# Fitting an antibody to the basic surface of ribosomal protein L38e

How do you grip a surface where long, positively charged side chains surround a little exposed hydrocarbon? Lysine and arginine offer a charged tip for pairing and an aliphatic stem for packing, and a binder has to accommodate both. That was the problem posed by ribosomal protein L38e from the Leotiomyceta fungi.

The target sequence: MPSQVTDIKEFIEICRRKDASSAHVKKTSPQQIKFKVRCNRYLYTLVLKDQDKAEKLKQSLPPSLTISDVPKKNQKGKRVAK

The starting antibody Fv: VH: QVQLQQSGPELVRPGASVKMSCKASGYDFTSYYMHWVKQRPGQALEWIGMIFPLVGLPTLNQKFRGKATLNVDKSSNTAYMQLSSLTSEDSAVYYCARLKGKDTYWGQGTTLTVSS VL: DIQMTQSPASLSASVGETVTITCRASENIKKFLTWYQQKQGKSPQLLVYNANNLGEGVPSRFSGSGSGTQFSLKINSLQPEDFGGYFCQHILYPPYTFGGGTKLEVK

Co-folded model of the target and the binder:
Amino acid sequence: MPSQVTDIKEFIEICRRKDASSAHVKKTSPQQIKFKVRCNRYLYTLVLKDQDKAEKLKQSLPPSLTISDVPKKNQKGKRVAK
Amino acid sequence: QVQLQQSGPELVRPGASVKMSCKASGYDFTSYYMHWVKQRPGQALEWIGMIFPLVGLPTLNQKFRGKATLNVDKSSNTAYMQLSSLTSEDSAVYYCARLKGKDTYWGQGTTLTVSS
Amino acid sequence: DIQMTQSPASLSASVGETVTITCRASENIKKFLTWYQQKQGKSPQLLVYNANNLGEGVPSRFSGSGSGTQFSLKINSLQPEDFGGYFCQHILYPPYTFGGGTKLEVK
């Protein structure tokens, strides 16, 4: 069962664990940005509404953690590929 | 220009506590960790810990658990470190720093002297 | 905890010489290593980040190399302003430990 985390502090601490291997960031709507971190036992999910907080959180993640973005469509119809 | 301005030198007695500050300017204080580093005279740098100002989350080197406490005040763009139960081993220069690849900046240091 | 072993602890050299300082990590830190310069009585300053990228305004006579567990800082054609302290630091995961430092002195 996916593990949902509601506290940014708790999510950051999970990301700093030695068993955290990768993270995914996806904007699913204008007010929903999902962060997922894969650990040995669980996939932890944090959902944010604030894009500014989401960008700051993304910058704060450990450099050892592999981070991938899901491409998004902007107003000009362009897609940012990773 | 990014600047990290640290509080002035401190002379304190053993057993006391001290609180030093690091005021950030020239960037978004909540976007970056603030790190704290100790350097005794003639010795290597020692990482104390860091704090993420957005949420006030500290991460400490276990060596400094019970010794150092990290806090921030977002309204004044200031990070704080308190050192408790001071001994002569705590006499050092203490730096705050933003350690983020090319975006790395250091404060000027705060000298702490613990003297009986 | 990741231990950083820096060598040499001190080094004497003349202006115009080329010197190399090394750091070894106790485990694989990929390229997450930073080099700093520290002049006596001053704060550390960034030289190299992510093992081999020069900081802004750092002269091209400085170069960093290595990955994994073995890293080097090379200074070509030493200038008078290059004498001082040098430290490495890993930034893989906390605690972000430093090497013991190298004091570069004029011969």
């Amino acid at each position: 069962m996916p593990s949902q985390v509601t506290d940014i502090k708790e999510f950051i601490e999970i990301c700093r664990r030695k068993d955290a291997s990768s993270a995914h960031v996806k904007k699913t709507s204008p007010q929903q940005i999902k962060f997922k971190v894969r650990c040995n036992r669980y996939l932890y999910t944090l959902v944010l509404k604030d894009q500014d907080k989401a960008e700051k959180l993304k910058q704060s993640l450990p450099p050892s953690l592999t981070i991938s973005d899901v491409p998004k469509k902007n107003q000009k119809g362009k897609r940012v590929a990773k | 220009q990014v600047q990290l301005q640290q509080s002035g030198p401190e002379l304190v007695r053993p057993g006391a506590s001290v609180k030093m500050s690091c005021k950030a300017s020239g960037y978004d204080f909540t976007s970056y960790y603030m790190h704290w580093v100790k350097q005794r005279p003639g010795q290597a740098l020692e990482w104390i810990g860091m704090i993420f100002p957005l949420v006030g989350l500290p991460t400490l080197n276990q060596k400094f658990r019970g010794k150092a406490t990290l806090n921030v005040d977002k309204s004044s763009n200031t990070a704080y470190m308190q050192l408790s139960s001071l001994t002569s081993e705590d006499s050092a220069v203490y730096y705050c720093a933003r350690l983020k690849g090319k975006d790395t900046y250091w404060g000027q240091g705060t000298t702490l002297t613990v003297s009986s | 905890d990741i231990q950083m072993t820096q060598s040499p602890a001190s080094l004497s050299a003349s202006v115009g010489e080329t010197v190399t300082i090394t750091c070894r990590a106790s485990e694989n830190i990929k390229k997450f290593l930073t080099w700093y310069q520290q002049k006596q009585g001053k704060s550390p300053q960034l030289l190299v980040y992510n093992a081999n990228n020069l900081g802004e305004g750092v002269p091209s006579r400085f170069s960093g190399s290595g990955s994994g567990t073995q890293f080097s800082l090379k200074i070509n054609s030493l200038q008078p302003e290059d004498f001082g302290g040098y430290f490495c630091q890993h930034i893989l995961y906390p605690p972000y430990t430093f090497g013991g430092g190298t004091k570069l002195e004029v011969k």

Numbering runs sequentially along each chain, without an antibody scheme. Every structure here was predicted, and every verdict on binding was computed from those models, not measured.

The site comprised one helical stretch from Ile8 to Arg16, another from Lys53 to Ser60, and the loop residues Lys18, Pro63 and Ser64. Each step mutated the best design so far, the incumbent.

## 1. Heavy-chain position 57

The binder bearing aspartate in place of heavy-chain Leu57 was predicted to stick far worse than the incumbent. This CDR-H2 leucine had rested against target Lys9 and Ile12, and the variant had no reliable pose. A short carboxylate was probably a poor cover for that hydrocarbon.

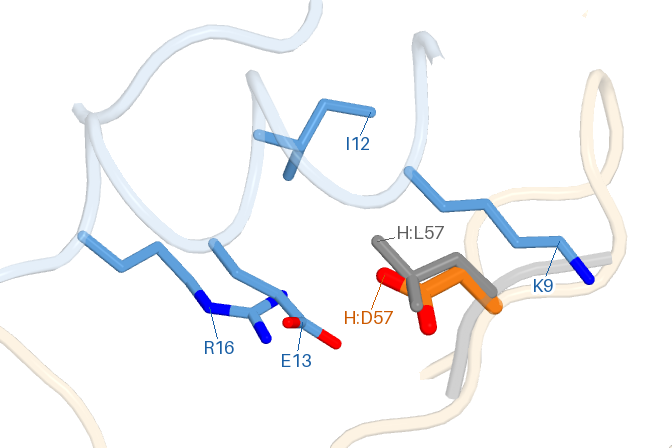
Aspartate (orange) in place of heavy-chain Leu57 (gray), with target Lys9, Ile12, Glu13 and Arg16 (blue). Dashes in these pictures mark polar contacts in a single prediction; the text goes by what most predictions agree on, which may be fewer bonds.

## 2. Heavy-chain positions 28 and 31, light-chain 93

With glutamate in place of heavy-chain Asp28, isoleucine in place of heavy-chain Ser31 and alanine in place of light-chain Tyr93, the variant was expected to bind far less tightly. Asp28 had formed a salt bridge with target Lys56, Ser31 had grazed Lys56 and Gln59, and Tyr93 had brushed Lys18. No dependable pose emerged, and no single mutation could be blamed.

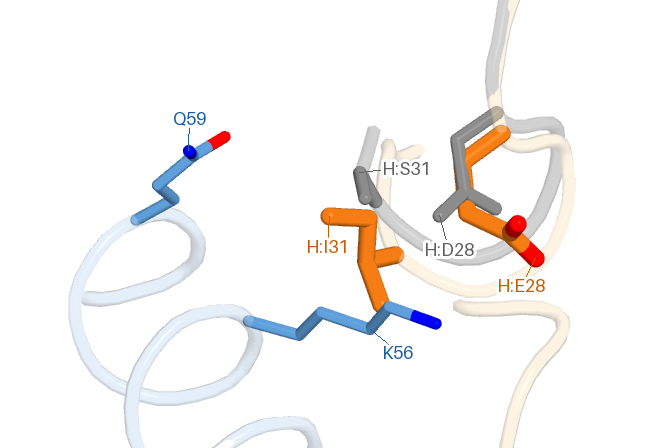
Heavy-chain Glu28 and Ile31, laid onto the earlier design's pose, with target Lys56 and Gln59.

## 3. Heavy-chain positions 28, 31 and 33

Engineered into the heavy chain, alanines in place of Asp28 and Ser31 and lysine in place of Tyr33 greatly loosened predicted binding. Tyr33, in CDR-H1, had hydrogen-bonded to target Arg16 and leaned on Ser60. The variant's placement was uncertain, but removing the acid beside target Lys56 while adding a cation near Arg16 plausibly hurt.

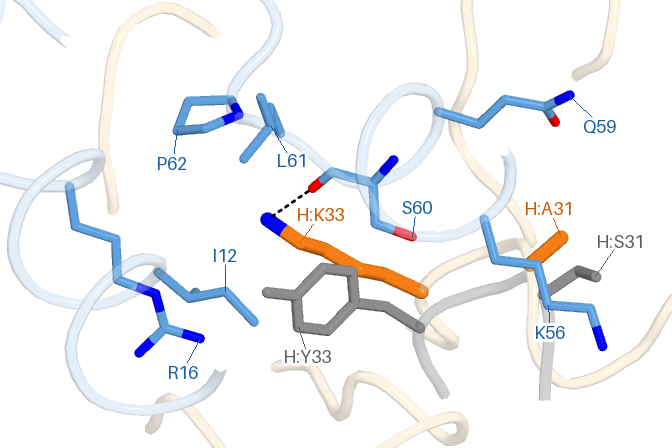
Heavy-chain Lys33 and Ala31, with target residues including Ile12, Arg16, Lys56 and Ser60.

## 4. Heavy-chain position 54

For glutamine in place of heavy-chain Leu54, the computed verdict was strongly affinity-reducing. The CDR-H2 leucine had lain against target Lys53 and Lys56, whereas the variant found no convincing pose. Those lysines may have been offering their stems to a nonpolar partner.

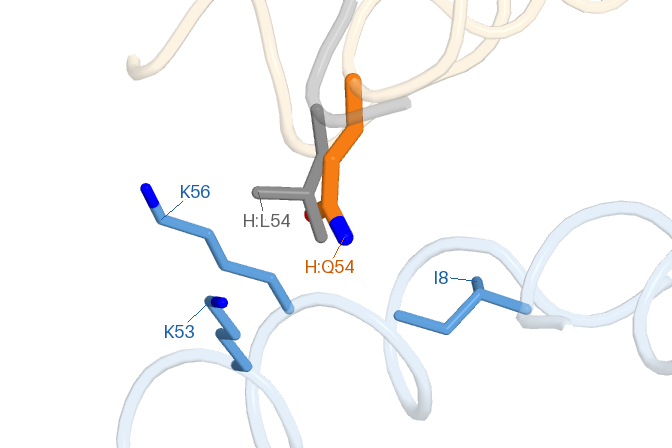
Glutamine in place of heavy-chain Leu54, with target Ile8, Lys53 and Lys56.

## 5. Light-chain position 96

Within the light chain, glutamate in place of Tyr96 increased predicted affinity. Neither side chain at this CDR-L3 position touched the target consistently, so the contacts did not explain the gain, although attraction to nearby target Arg16 was possible. This variant became the incumbent.

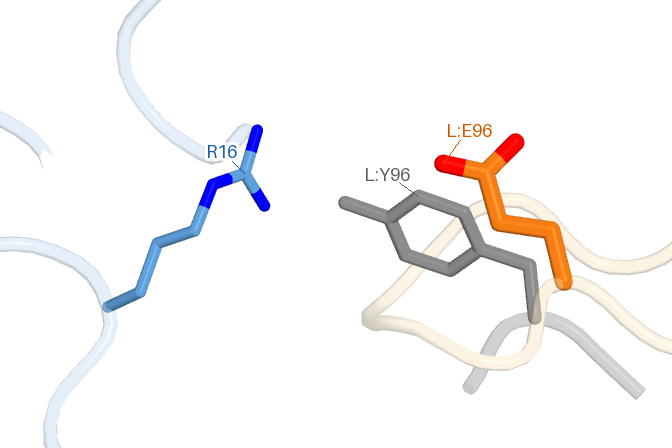
Glutamate in place of light-chain Tyr96, with target Arg16.

## 6. Heavy-chain positions 31, 33 and 57

Carrying aspartate in place of Ser31, histidine in place of Tyr33 and isoleucine in place of Leu57, all heavy-chain mutations, the modelled complex appeared far less stable. Ser31 had touched target Lys56, Tyr33 had engaged Arg16 and Ser60, and Leu57 had covered Lys9, Ile12 and Glu13. A smaller ring or altered branching might have spoiled the fit, but without a trustworthy pose the cause stayed open.

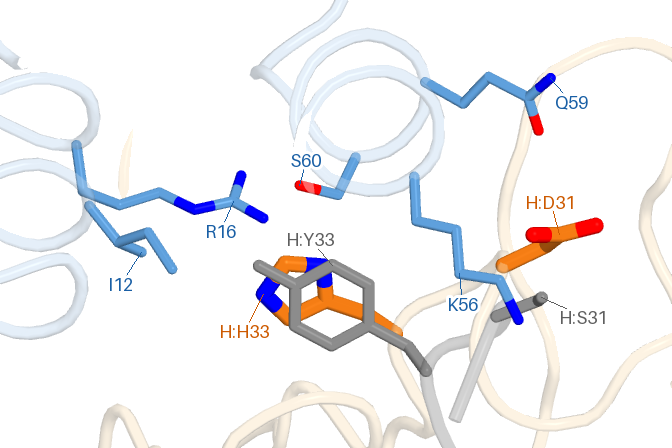
Heavy-chain His33 and Asp31, with target Ile12, Arg16, Lys56, Gln59 and Ser60.

## 7. Heavy-chain positions 31, 52 and 57

A heavy chain bearing alanine in place of Ser31, leucine in place of Phe52 and aspartate in place of Leu57 was predicted to make the binder stick far worse. Ala31 still met target Lys56, but Leu52 reached only Ser60, where phenylalanine had also covered Ile12 and Lys56. Asp57 kept Lys9, lost Ile12 and sat close to the like charge of Glu13.

Heavy-chain Tyr32 gained a hydrogen bond to target Gln59, while Asp28 lost its salt bridge and Tyr33 its packing on Ser60. Uncovering target Ile12 probably contributed to the decline.

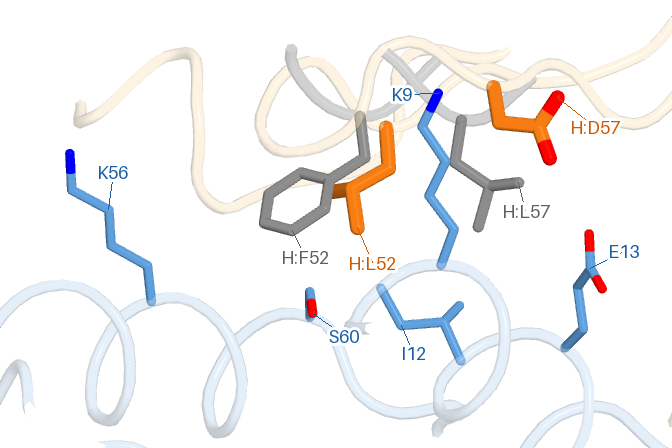
Heavy-chain Asp57 and Leu52, with target Lys9, Ile12, Glu13, Lys56 and Ser60.

## 8. Heavy-chain positions 28 and 57, light-chain 91

With glutamines in place of heavy-chain Asp28 and Leu57, and phenylalanine in place of light-chain Ile91, the variant was expected to bind much less tightly. Gln57 hydrogen-bonded to target Glu13, and Phe91 pressed on Pro63, which isoleucine had only skimmed. But Gln57 no longer reached Ile12, and neutral Gln28 gave up the salt bridge to Lys56. The new contacts apparently could not repay those losses.

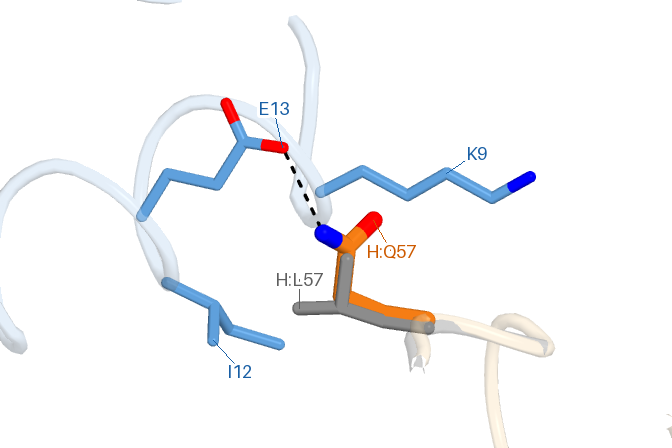
Glutamine in place of heavy-chain Leu57, with target Lys9, Ile12 and Glu13.

## 9. Heavy-chain positions 30, 31 and 33

Engineered into the heavy chain, glutamate in place of Thr30, alanine in place of Ser31 and tryptophan in place of Tyr33 tightened predicted binding. Glu30 turned a hydrogen bond with target Lys56 into a salt bridge with packing, and Ala31 stayed against that lysine. Trp33 gave up the hydrogen bond to Arg16, but spread across Ile12, Arg16 and Ser60 and hydrogen-bonded to the Ser60 backbone.

Both charge pairing and the broader ring could have helped, though their shares were inseparable. All three mutations entered the incumbent.

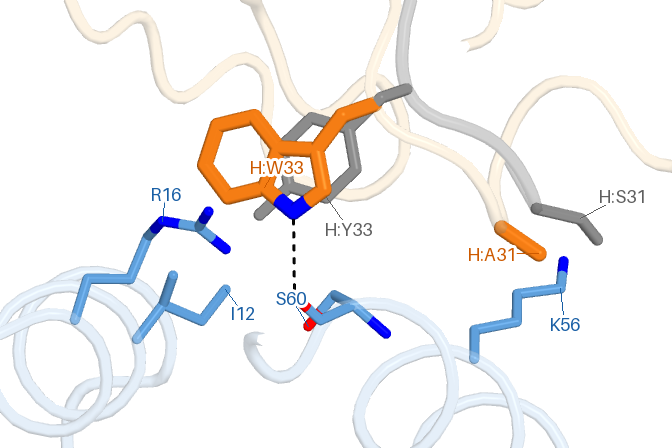
Heavy-chain Trp33 and Ala31, with target Ile12, Arg16, Lys56 and Ser60.

## 10. Heavy-chain position 32, light-chain 30 and 32

For asparagine in place of heavy-chain Tyr32, arginine in place of light-chain Lys30 and leucine in place of light-chain Phe32, the computed verdict was affinity-enhancing. In CDR-L1, Arg30 packed against target Ser64 and hydrogen-bonded to its backbone, where lysine had scarcely reached. Leu32 preserved the packing on Pro63 and Ser64, and Asn32, like the tyrosine, merely grazed Gln59.

Heavy-chain Ala31 also gained contact with target Gln59, and light-chain Pro94 with Arg16. Arginine's guanidinium was a plausible contributor, but was never tested alone. The trio was carried forward.

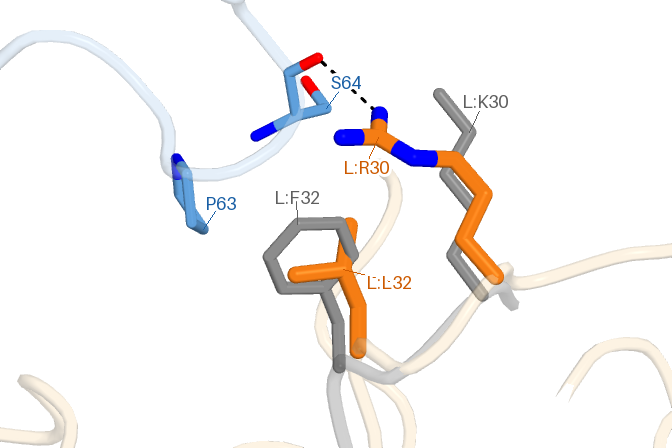
Light-chain Leu32 and Arg30, with target Pro63 and Ser64.

## 11. Heavy-chain position 100

Within the heavy chain, glutamine in place of Lys100 left predicted affinity essentially unaltered. The CDR-H3 hydrogen bond to the backbone of target Gln59 faded to a glancing touch, and light-chain Pro94 slipped off Arg16. Neither contact seemed essential, but the incumbent stayed.

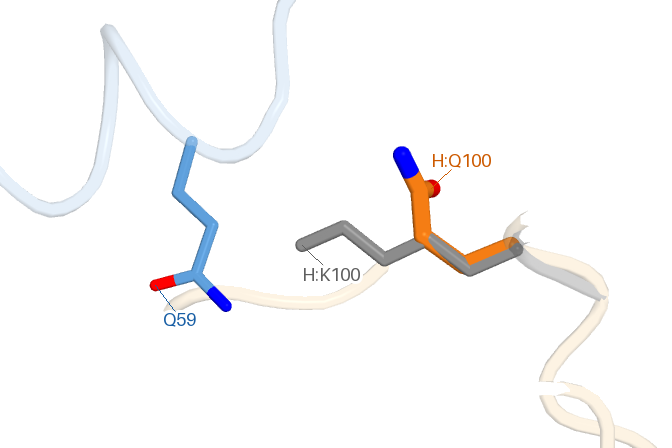
Glutamine in place of heavy-chain Lys100, with target Gln59.

## 12. Heavy-chain position 54

Carrying aspartate in place of heavy-chain Leu54, the modelled complex appeared less stable. This was despite salt bridges from Asp54 to target Lys53 and Lys56, and new heavy-chain contacts from Phe52 to Lys56 and Lys100 to Gln59. Meanwhile, heavy-chain Asp28 lost its bridge to Lys56, Phe52 left Ile12, and Val55 left Ile8. The new acid seemed to compete for an already paired lysine while disturbing nonpolar packing.

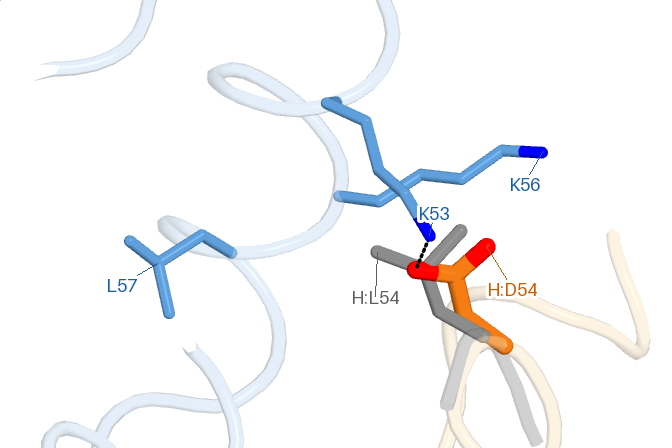
Aspartate in place of heavy-chain Leu54, with target Lys53, Lys56 and Leu57.

## 13. Light-chain position 92

The binder bearing proline in place of light-chain Leu92 was predicted to stick about as well as the incumbent. The backbone hydrogen bond moved from target Ser64 to Arg16, and proline nestled against Pro63 and Ser64. Light-chain Ile2 picked up target Lys18, and Tyr93 picked up Arg17 and Ser64, while heavy-chain Leu57 lost Glu13. The exchange looked even, and leucine remained.

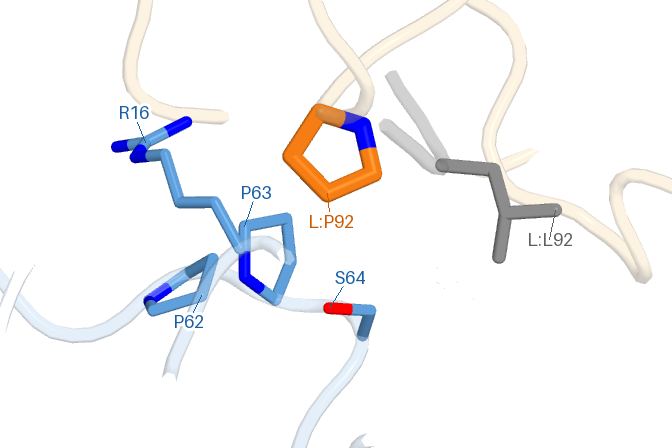
Proline in place of light-chain Leu92, with target Arg16, Pro62, Pro63 and Ser64.

## 14. Heavy-chain position 100, light-chain 92 and 94

With alanine in place of heavy-chain Lys100, threonine in place of light-chain Leu92 and alanine in place of light-chain Pro94, the variant was expected to bind less tightly. Hydrogen bonds to target Gln59 and Ser64 disappeared, as did the packing on Arg16. Similar losses had been tolerated in steps 11 and 13, so perhaps they mattered when combined and uncompensated.

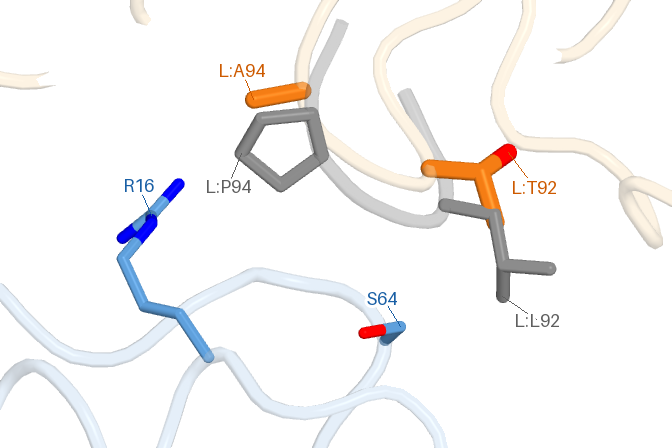
Light-chain Thr92 and Ala94, with target Arg16 and Ser64.

## 15. Heavy-chain position 54

Engineered into the current incumbent, glutamine in place of heavy-chain Leu54 loosened predicted binding, though less severely than in step 4. Gln54 stayed against target Lys56, but traded packing on Lys53 for a hydrogen bond to its backbone. As with aspartate, a polar contact seemed an inadequate substitute for leucine's hydrocarbon.

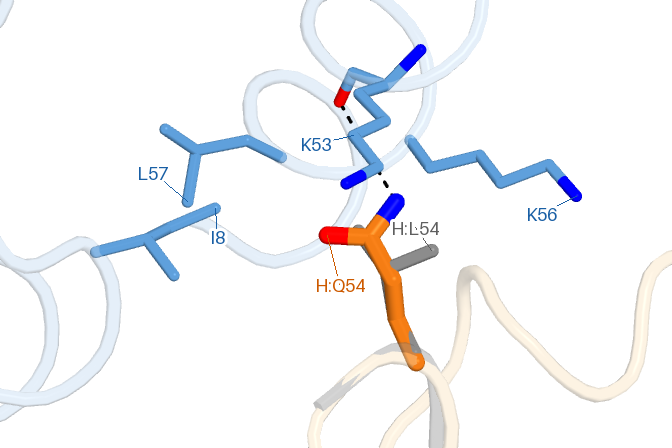
Glutamine in place of heavy-chain Leu54, with target Ile8, Lys53, Lys56 and Leu57.

## 16. Heavy-chain position 28

For histidine in place of heavy-chain Asp28, the computed verdict was affinity-reducing. The salt bridge to target Lys56 vanished, and histidine made no lasting contact. Even with heavy-chain Glu30 available, this aspartate apparently still mattered.

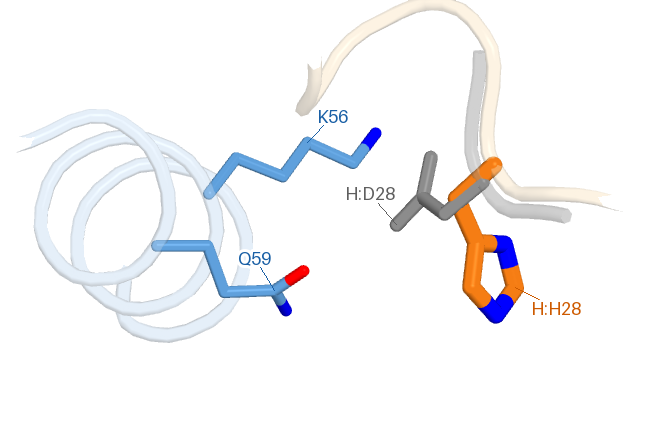
Histidine in place of heavy-chain Asp28, with target Lys56 and Gln59.

## What the target asked of a binder

The best design came from step 10, with a confidently modelled interface and far better predicted binding than the start.

Its sequence: VH: QVQLQQSGPELVRPGASVKMSCKASGYDFEANWMHWVKQRPGQALEWIGMIFPLVGLPTLNQKFRGKATLNVDKSSNTAYMQLSSLTSEDSAVYYCARLKGKDTYWGQGTTLTVSS VL: DIQMTQSPASLSASVGETVTITCRASENIRKLLTWYQQKQGKSPQLLVYNANNLGEGVPSRFSGSGSGTQFSLKINSLQPEDFGGYFCQHILYPPETFGGGTKLEVK

It carried heavy-chain Glu30, Ala31, Asn32 and Trp33, with light-chain Arg30, Leu32 and Glu96. In this model, light-chain Glu96 did form a salt bridge with target Arg16, as did light-chain Glu27 with Lys18.

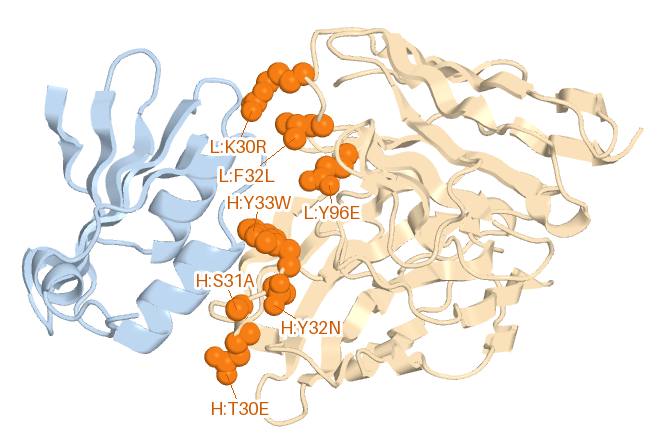
The final complex, with the target pale blue, the binder pale orange and the mutated side chains as orange spheres.

The predictions favored a nonpolar center: heavy-chain Trp33, Phe52 and Leu57 around target Ile12, with Val55 on Ile8 and Leu54 along Lys53 and Lys56. Around it, they favored acids at heavy-chain 28 and 30 for target Lys56, and at light-chain 96 for Arg16. At the target's Pro63–Ser64 loop, the preferred design offered a hydrogen-bond donor at light-chain 30 and a nonpolar side chain at 32, although these, like Glu30 and Trp33, were supported only in combination.

Heavy-chain 100 tolerated glutamine, and light-chain 92 tolerated proline. The models argued against polar or acidic residues at heavy-chain 54 and 57, against replacing Asp28, and against shedding several peripheral contacts at once. On this basic surface, they favored an added acid only where it left the nonpolar packing intact.